The target is thiamine biosynthesis protein ThiS from a Gammaproteobacteria bacterium.

Target sequence: MTIYYYSFIDMNIFINQEKKFVEENTNLNLLLKKLRIEDKYLAIEVNLEIIPKSKYSQYIIKENDKIEIIRAVGGG

Starting nanobody binder, numbered sequentially: QVQLQESGGGLVQAGGSLRLSCAASGSTSGIRAMGWYRQAPGKLRELVAAIFTQGYTVYADSVKGRFTISRDNAKNTVYLQMNSLKAEDTAVYYCNANVRLRGGSADYWGQGTQVTVSS

Co-folded model of the target and the binder:
Amino acid sequence: MTIYYYSFIDMNIFINQEKKFVEENTNLNLLLKKLRIEDKYLAIEVNLEIIPKSKYSQYIIKENDKIEIIRAVGGG
Amino acid sequence: QVQLQESGGGLVQAGGSLRLSCAASGSTSGIRAMGWYRQAPGKLRELVAAIFTQGYTVYADSVKGRFTISRDNAKNTVYLQMNSLKAEDTAVYYCNANVRLRGGSADYWGQGTQVTVSS
């Protein structure tokens, strides 16, 4: 078994139906920061289940998670 | 295709209340969020409130504590209860629905309803 083609801390996930890689132990707050998405006026579904904002720091992203970031942001 | 029909707008004195309704029809099974946006003349359209599947809600800071969004799932209808209205709440209010599609999403908009708050 080789871990070379993934660092053993990198995981495959899906964000808005696109394949992405994140480090092991990434939570939803860190994900939003990495994507440069302001944590305001949005909802996050993981595997079709809403994760409330109060739980973002507690939800540790798992291999093959299907994440939808749904922004309810109007104009400027 | 989703059609949205707003109602409940009108003229009200400052400090008063209004309740907006938005009924969704057509292909509604893919709706993952519905909400209200508003636009005053010469300003950008801004989010007021949204309700997602499972009842999760978000609000603009300017309306928190005064406005409440709710949903009647049986009627595919969302409501915006607007209390303690201020002159700055004067705008055209638009209903929005965000629909999950294969490979993306789509937004549908109502035609808007005027809310005018007089002093």
């Amino acid at each position: 078994m080789t871990i070379y083609y993934y660092s053993f801390i990198d995981m495959n996930i899906f964000i808005n139906q696109e394949k992405k890689f994140v480090e092991e132990n990434t939570n939803l707050n860190l994900l939003l920061k990495k994507l440069r998405i302001e944590d305001k006026y949005l909802a996050i579904e993981v595997n079709l289940e809403i994760i409330p904002k109060s739980k973002y720091s507690q939800y540790i992203i798992k291999e093959n998670d299907k994440i939808e970031i749904i922004r309810a942001v109007g104009g400027g | 295709q989703v059609q949205l029909q707003e109602s409940g707008g009108g003229l009200v004195q400052a400090g008063g209340s209004l309740r907006l309704s938005c009924a969704a029809s057509g292909s509604t099974s893919g709706i993952r969020a519905m909400g209200w946006y508003r636009q005053a003349p010469g300003k950008l359209r801004e989010l007021v409130a949204a309700i997602f599947t499972q009842g999760y809600t978000v609000y603009a800071d300017s309306v928190k504590g005064r406005f409440t969004i709710s949903r009647d799932n049986a009627k595919n209808t969302v409501y915006l209860q607007m209390n303690s209205l201020k002159a700055e709440d004067t705008a055209v209010y638009y209903c929005n629905a965000n629909v999950r599609l294969r490979g993306g999403s789509a937004d549908y908009w109502g035609q808007g309803t005027q809310v005018t708050v007089s002093s």

Every structure and outcome here comes from computer prediction, not from laboratory measurement.

## Trial 1

Q: Binder Arg32 and Arg100 form salt bridges with target Glu68 and Glu45, respectively. Arg32 also rests on target Ile70, which Asn98 grazes. What do p.Arg32Met, p.Asn98Val and p.Arg100Tyr do together?

A: The modelled interface deteriorates sharply, and no reliable pose emerges. Losing the positive charges that face the glutamates is a plausible cause, though no substitution is tested alone.

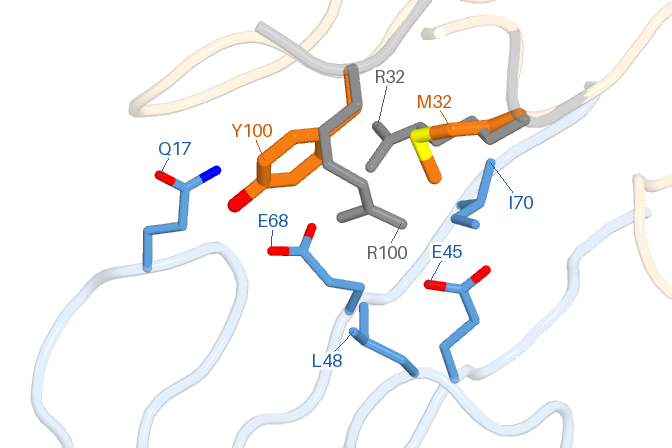
Substitutions p.Arg100Tyr and p.Arg32Met are overlaid on the earlier pose near target Glu45, Glu68 and Ile70, with old side chains gray, new ones orange and target residues blue. Dashes in these pictures mark polar contacts in a single prediction; the text follows the consensus of the predictions, so the two can differ.

## Trial 2

Q: Binder Tyr59, in CDR2, only brushes target Tyr41. How does p.Tyr59Arg fare?

A: Predicted affinity is essentially unchanged, so the starting design remains the current lead. Arginine is just as peripheral, which suggests this side chain matters little.

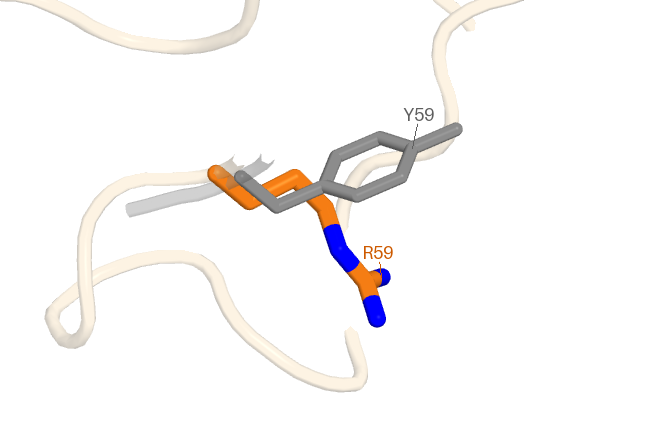
Substitution p.Tyr59Arg is shown with no target residue close enough to draw.

## Trial 3

Q: Binder Val58 lies against target Tyr41, while Arg32 and Arg100 pair with the target glutamates. What follows from p.Arg32Met, p.Val58Leu and p.Arg100Met?

A: Affinity is expected to fall steeply, and the binder cannot be placed with confidence. Methionine offers length without charge, again implicating the salt bridges, although Leu58 may contribute.

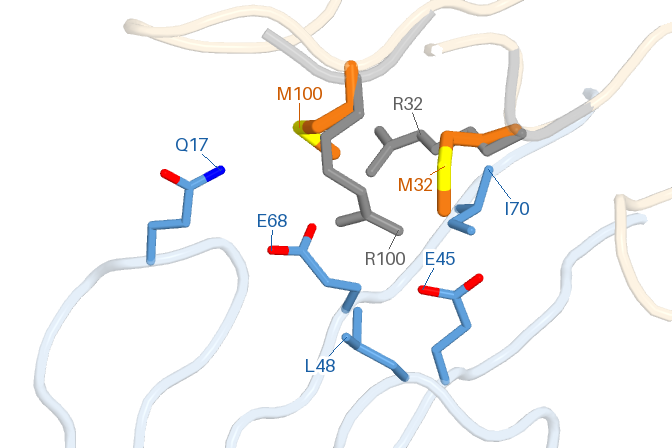
Substitutions p.Arg100Met and p.Arg32Met are overlaid on the earlier pose near target Glu45, Glu68 and Ile70.

## Trial 4

Q: Binder Gln54 hydrogen-bonds to the target backbone at Leu48 and Ile50, Tyr56 covers target Ala43, Ile50 and Pro52, and Arg102 skims target Gln17. What about p.Gln54Ile, p.Tyr56Leu and p.Arg102Leu?

A: The modelled interface deteriorates greatly, leaving the pose uncertain. These aliphatic side chains cannot hydrogen-bond and lack tyrosine's broad ring; either loss could be responsible.

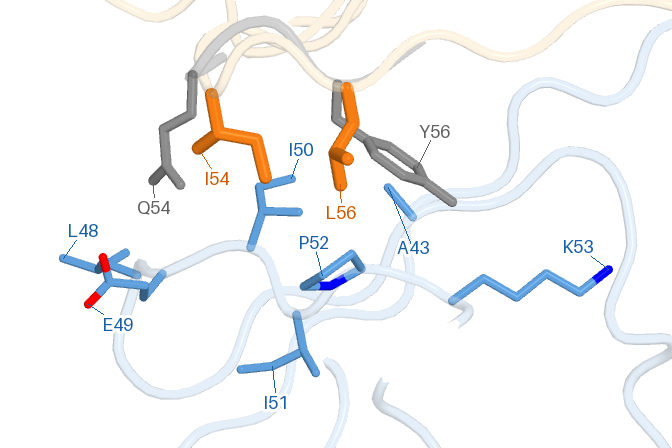
Substitutions p.Tyr56Leu and p.Gln54Ile are overlaid on the earlier pose near target Ala43, Leu48, Ile50 and Pro52.

## Trial 5

Q: Binder Ala33, in CDR1, has no consistent target contact. What does p.Ala33Met change?

A: It is expected to enhance affinity and joins the current lead. Met33 reaches target Ala72, probably filling nonpolar space that alanine leaves empty. Elsewhere, the backbone of binder Gly104 gains a hydrogen bond to target Gln17, while binder Tyr56 leaves target Pro52.

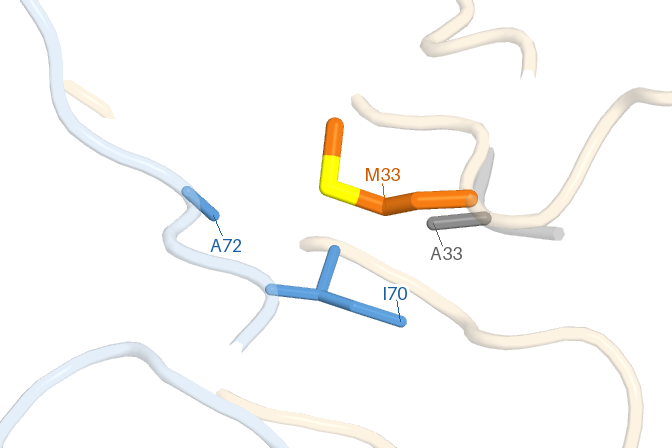
Substitution p.Ala33Met is shown beside target Ile70 and Ala72.

## Trial 6

Q: Binder Phe52 sits on target Ala43, Ile50 and Ile70. In CDR3, Arg102 grazes target Gln17, and the Gly103 backbone hydrogen-bonds to it. How do p.Phe52Leu, p.Arg102Gln and p.Gly103Val fare?

A: A large drop in affinity is predicted, with no dependable pose. Leucine may cover the hydrophobic patch less fully, and valine may constrain the loop, but their effects cannot be separated.

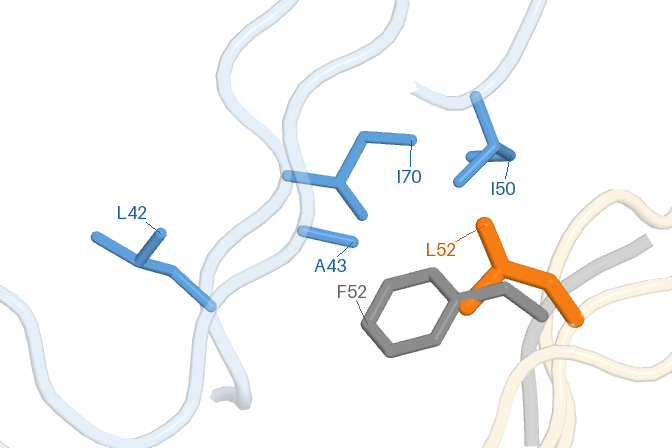
Substitution p.Phe52Leu is shown beside target Leu42, Ala43, Ile50 and Ile70.

## Trial 7

Q: Binder Gly104 hydrogen-bonds to target Gln17 through its backbone. What is the effect of p.Gly104Ile?

A: It is expected to reduce affinity, and the pose becomes uncertain. A bulky, branched residue may prevent a loop shape that glycine allows.

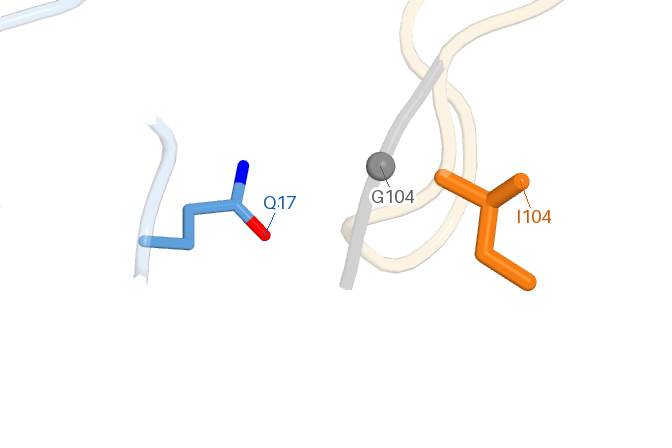
Substitution p.Gly104Ile is shown near target Gln17.

## Trial 8

Q: Binder Arg32 engages target Glu68 and Ile70, while Tyr59 and Asn98 lightly touch target Tyr41 and Ile70, respectively. What happens with p.Arg32Lys, p.Tyr59His and p.Asn98Gln?

A: The modelled interface improves, and all three enter the current lead. Lys32 preserves arginine's contacts, and His59 stays peripheral. The longer Gln98 hydrogen-bonds to the backbone of target Arg71 and meets target Gly75. That added reach could explain the gain, but it is not tested separately.

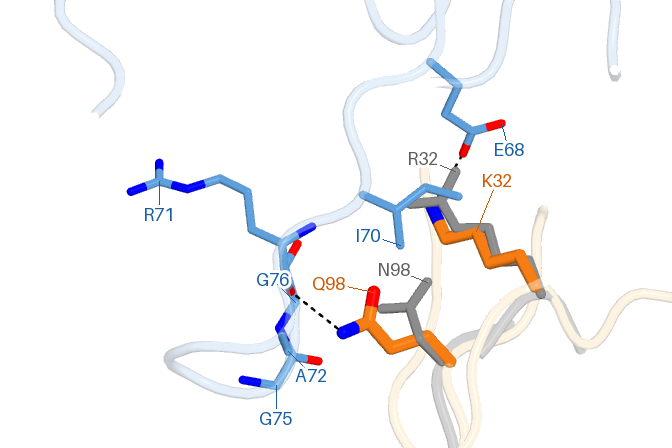
Substitutions p.Arg32Lys and p.Asn98Gln are shown with target Glu68, Ile70, Arg71 and Gly75.

## Trial 9

Q: Binder Gly55, in CDR2, makes no lasting contact with the target. What does p.Gly55Asp do?

A: Predicted affinity rises, so Asp55 is carried forward. It makes no lasting contact either, but neighboring Tyr56 returns to target Pro52. The effect may be indirect, through the shape of the loop.

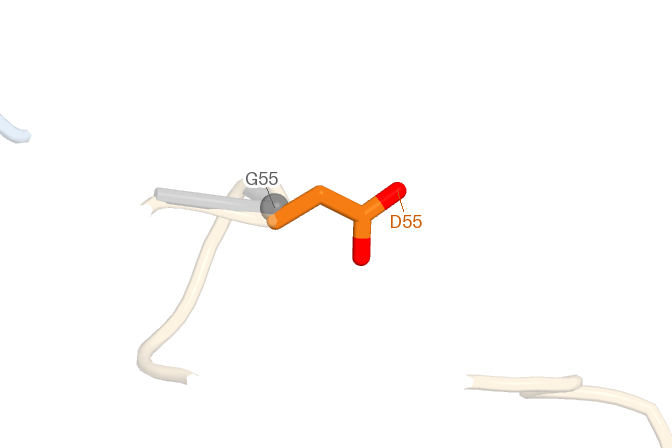
Substitution p.Gly55Asp is shown with no target residue close enough to draw.

## Trial 10

Q: Binder Lys32 pairs with target Glu68 and leans on Ile70. What comes of p.Lys32Gly?

A: The modelled interface deteriorates markedly. Glycine forms no salt bridge and hardly reaches Ile70. Binder Arg100 also loses a salt bridge that it has by now formed with Glu68, and CDR3 contacts rearrange. Position 32 appears to need a long, positively charged side chain.

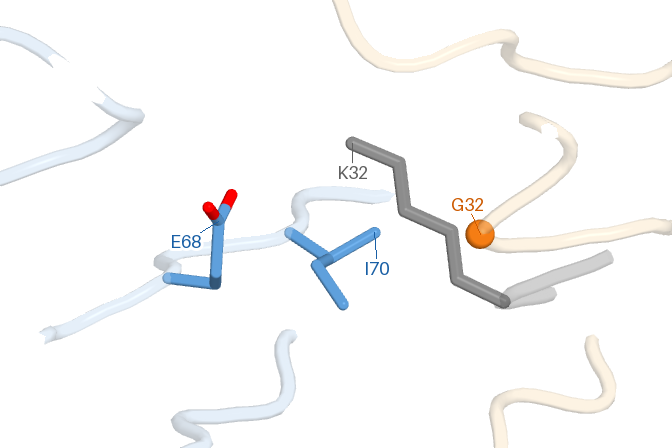
Substitution p.Lys32Gly is shown with target Glu68 and Ile70.

## Trial 11

Q: Binder Met33 rests against target Ala72. How does p.Met33Lys compare?

A: Lysine is expected to reduce affinity. It still reaches Ala72, but binder Gln98 loses its bond to the target Arg71 backbone, and binder Tyr56 slips off target Pro52. With a similar length to methionine, lysine probably suffers from bringing charge to a nonpolar spot.

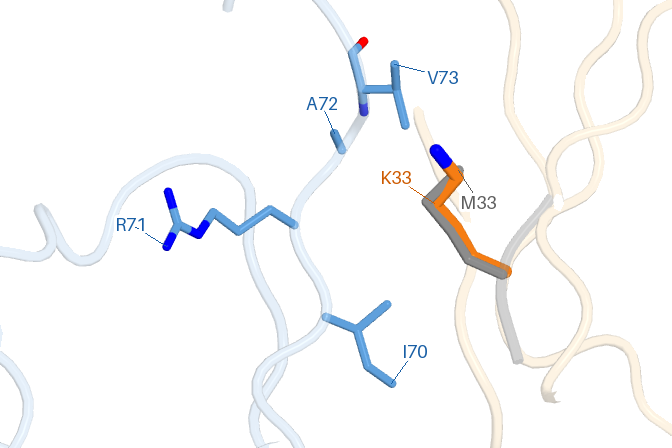
Substitution p.Met33Lys is shown near target Ile70, Arg71 and Ala72.

## Trial 12

Q: Binder Phe52 now lies over target Leu42, Ala43 and Ile70. What does p.Phe52Met bring?

A: Predicted affinity drops substantially. Methionine touches the same residues, yet binder Tyr56 leaves target Pro52, and binder Leu101 and Gly103 lose their backbone bonds to target Gln17. New contacts, including binder Met33 with target Ile70, do not compensate. A flat, rigid ring may hold the surrounding interface in place better than a flexible chain.

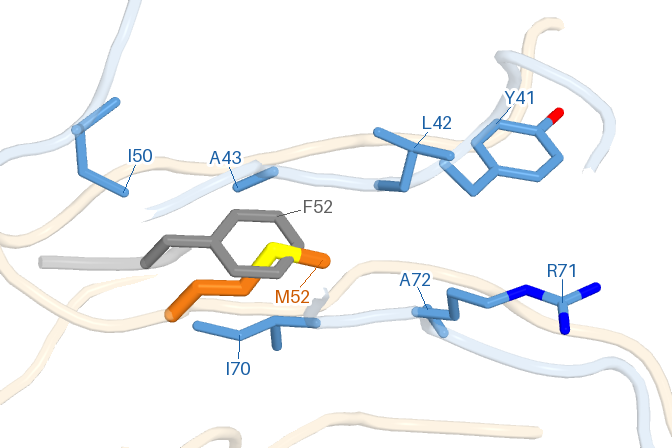
Substitution p.Phe52Met is shown over target Leu42, Ala43 and Ile70.

## Trial 13

Q: Binder Val58 contacts the side of the site formed by target Tyr41. What is the result of p.Val58Ile?

A: The modelled interface holds about level, and the current lead keeps valine. Isoleucine makes the same contact, so either branched hydrophobic residue seems adequate.

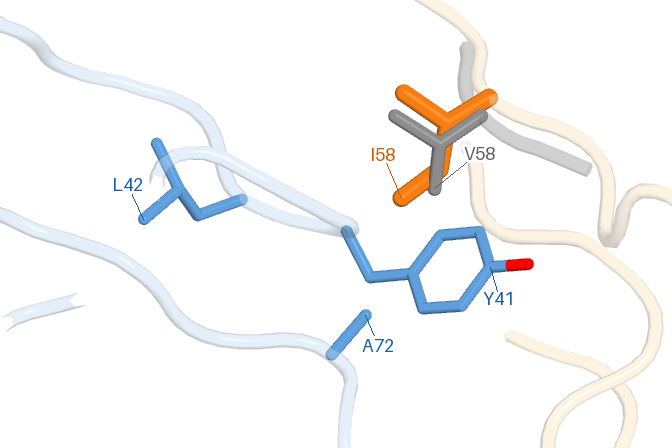
Substitution p.Val58Ile is shown beside target Tyr41.

## Trial 14

Q: In the current lead, binder Gln54 simply rests on target Ile50. What follows from p.Gln54Lys?

A: It is expected to reduce affinity greatly. Lys54 still touches Ile50, but binder Lys32 switches from target Glu68 to Glu45, and binder Arg100 loses Glu45. Binder Leu101 also lets go of target Gln17. The extra positive charge may upset the existing ion pairs.

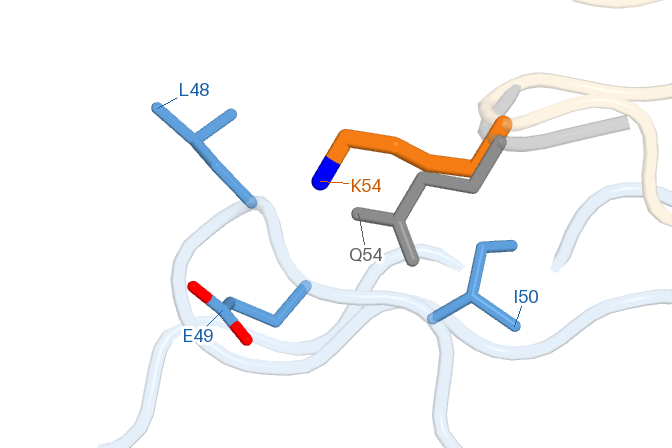
Substitution p.Gln54Lys is shown near target Leu48, Glu49 and Ile50.

## Trial 15

Q: Binder Lys32 engages target Glu68 and Ile70, Phe52 covers target Leu42, Ala43 and Ile70, and Gly104 bonds to target Gln17. How do p.Lys32Ile, p.Phe52Leu and p.Gly104Leu fare?

A: The modelled interface deteriorates severely. Ile32 and Leu52 keep the nonpolar contacts, but the Lys32 salt bridge disappears and Leu104 has no stable partner. Binder Arg100 trades target Glu45 for Asn16 and the Ile69 backbone. Each position is also sensitive when changed alone, so all three may contribute.

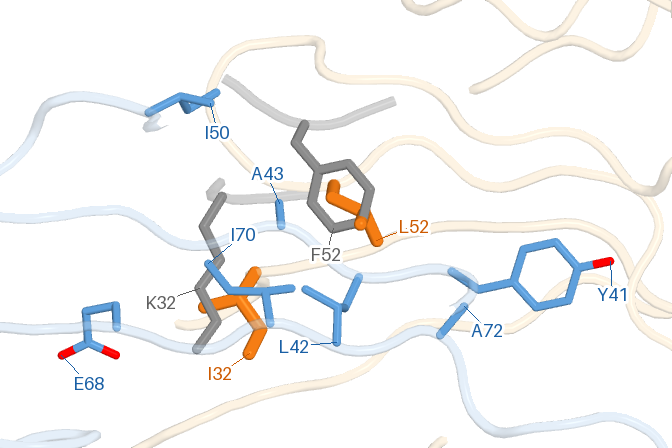
Substitutions p.Phe52Leu and p.Lys32Ile are shown with target Leu42, Ala43, Glu68 and Ile70.

## Trial 16

Q: The backbone of binder Gly103 hydrogen-bonds to target Gln17. What does p.Gly103Arg do?

A: Expected affinity stays about the same, and the substitution is not adopted. Arg103 only skims Gln17, so this particular hydrogen bond seems dispensable.

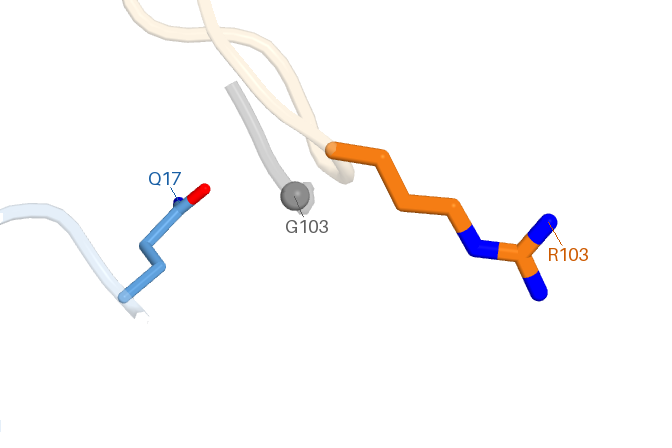
Substitution p.Gly103Arg is shown near target Gln17.

## Trial 17

Q: Binder Phe52 and Tyr56 together cover target Leu42, Ala43, Ile50, Pro52 and Ile70, while the Leu101 backbone bonds to target Gln17. What about p.Phe52Thr, p.Tyr56Asp and p.Leu101Val?

A: Predicted affinity falls heavily, and no trustworthy pose remains. Small polar or charged residues probably cannot replace the rings on this hydrophobic surface, though Val101 may share the blame.

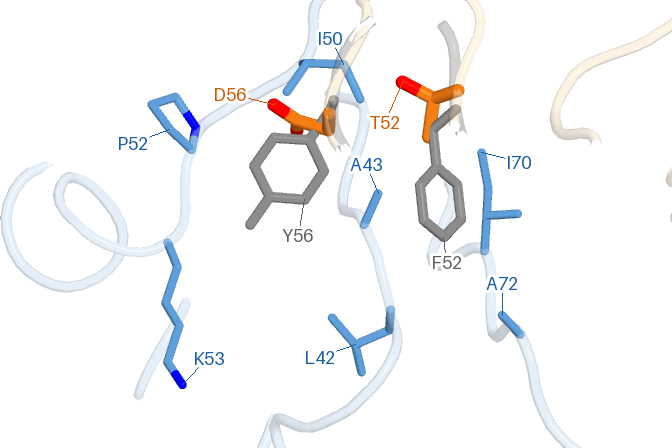
Substitutions p.Tyr56Asp and p.Phe52Thr are overlaid on the earlier pose near target Ala43, Ile50, Pro52 and Ile70.

## The final design

The best design, from trial 9, carries p.Arg32Lys, p.Ala33Met, p.Gly55Asp, p.Tyr59His and p.Asn98Gln. Its interface is confidently modelled, and its predicted affinity is far above that of the start.

Final sequence: QVQLQESGGGLVQAGGSLRLSCAASGSTSGIKMMGWYRQAPGKLRELVAAIFTQDYTVHADSVKGRFTISRDNAKNTVYLQMNSLKAEDTAVYYCNAQVRLRGGSADYWGQGTQVTVSS

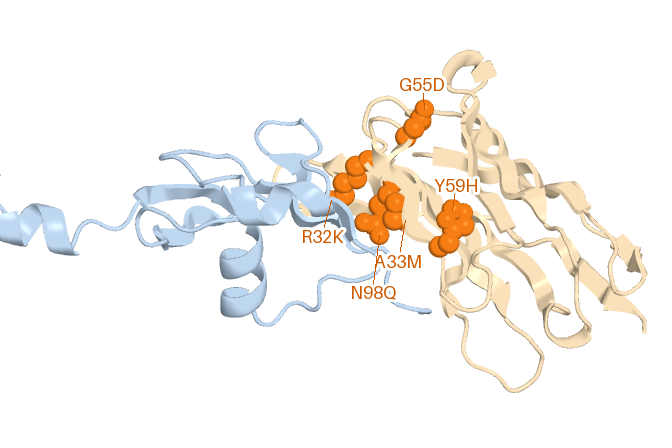
The final complex shows the target in pale blue, the binder in pale orange and the side chains that differ from the start as orange spheres.

## What this target wants

The predictions favor hydrophobic cover for the target's strand surface: binder Phe52 over Leu42, Ala43 and Ile70, Tyr56 over Ala43, Ile50 and Pro52, Met33 against Ala72, and valine or isoleucine at 58 against Tyr41. Alongside this, they favor a long positive side chain at binder position 32 for target Glu68, and Arg100 for Glu45 and Glu68. Binder Asp55 helps without steady contact, and Gln98 reaches the target Arg71 backbone. The evidence for Tyr56, Gln98 and Arg100 comes only from combined substitutions and modelled contacts.

Binder positions 59 and 103 show some tolerance. The predictions disfavor removing the charge at 32, replacing the ring at 52, placing lysine at 33 or 54, and giving Gly104 a bulky side chain.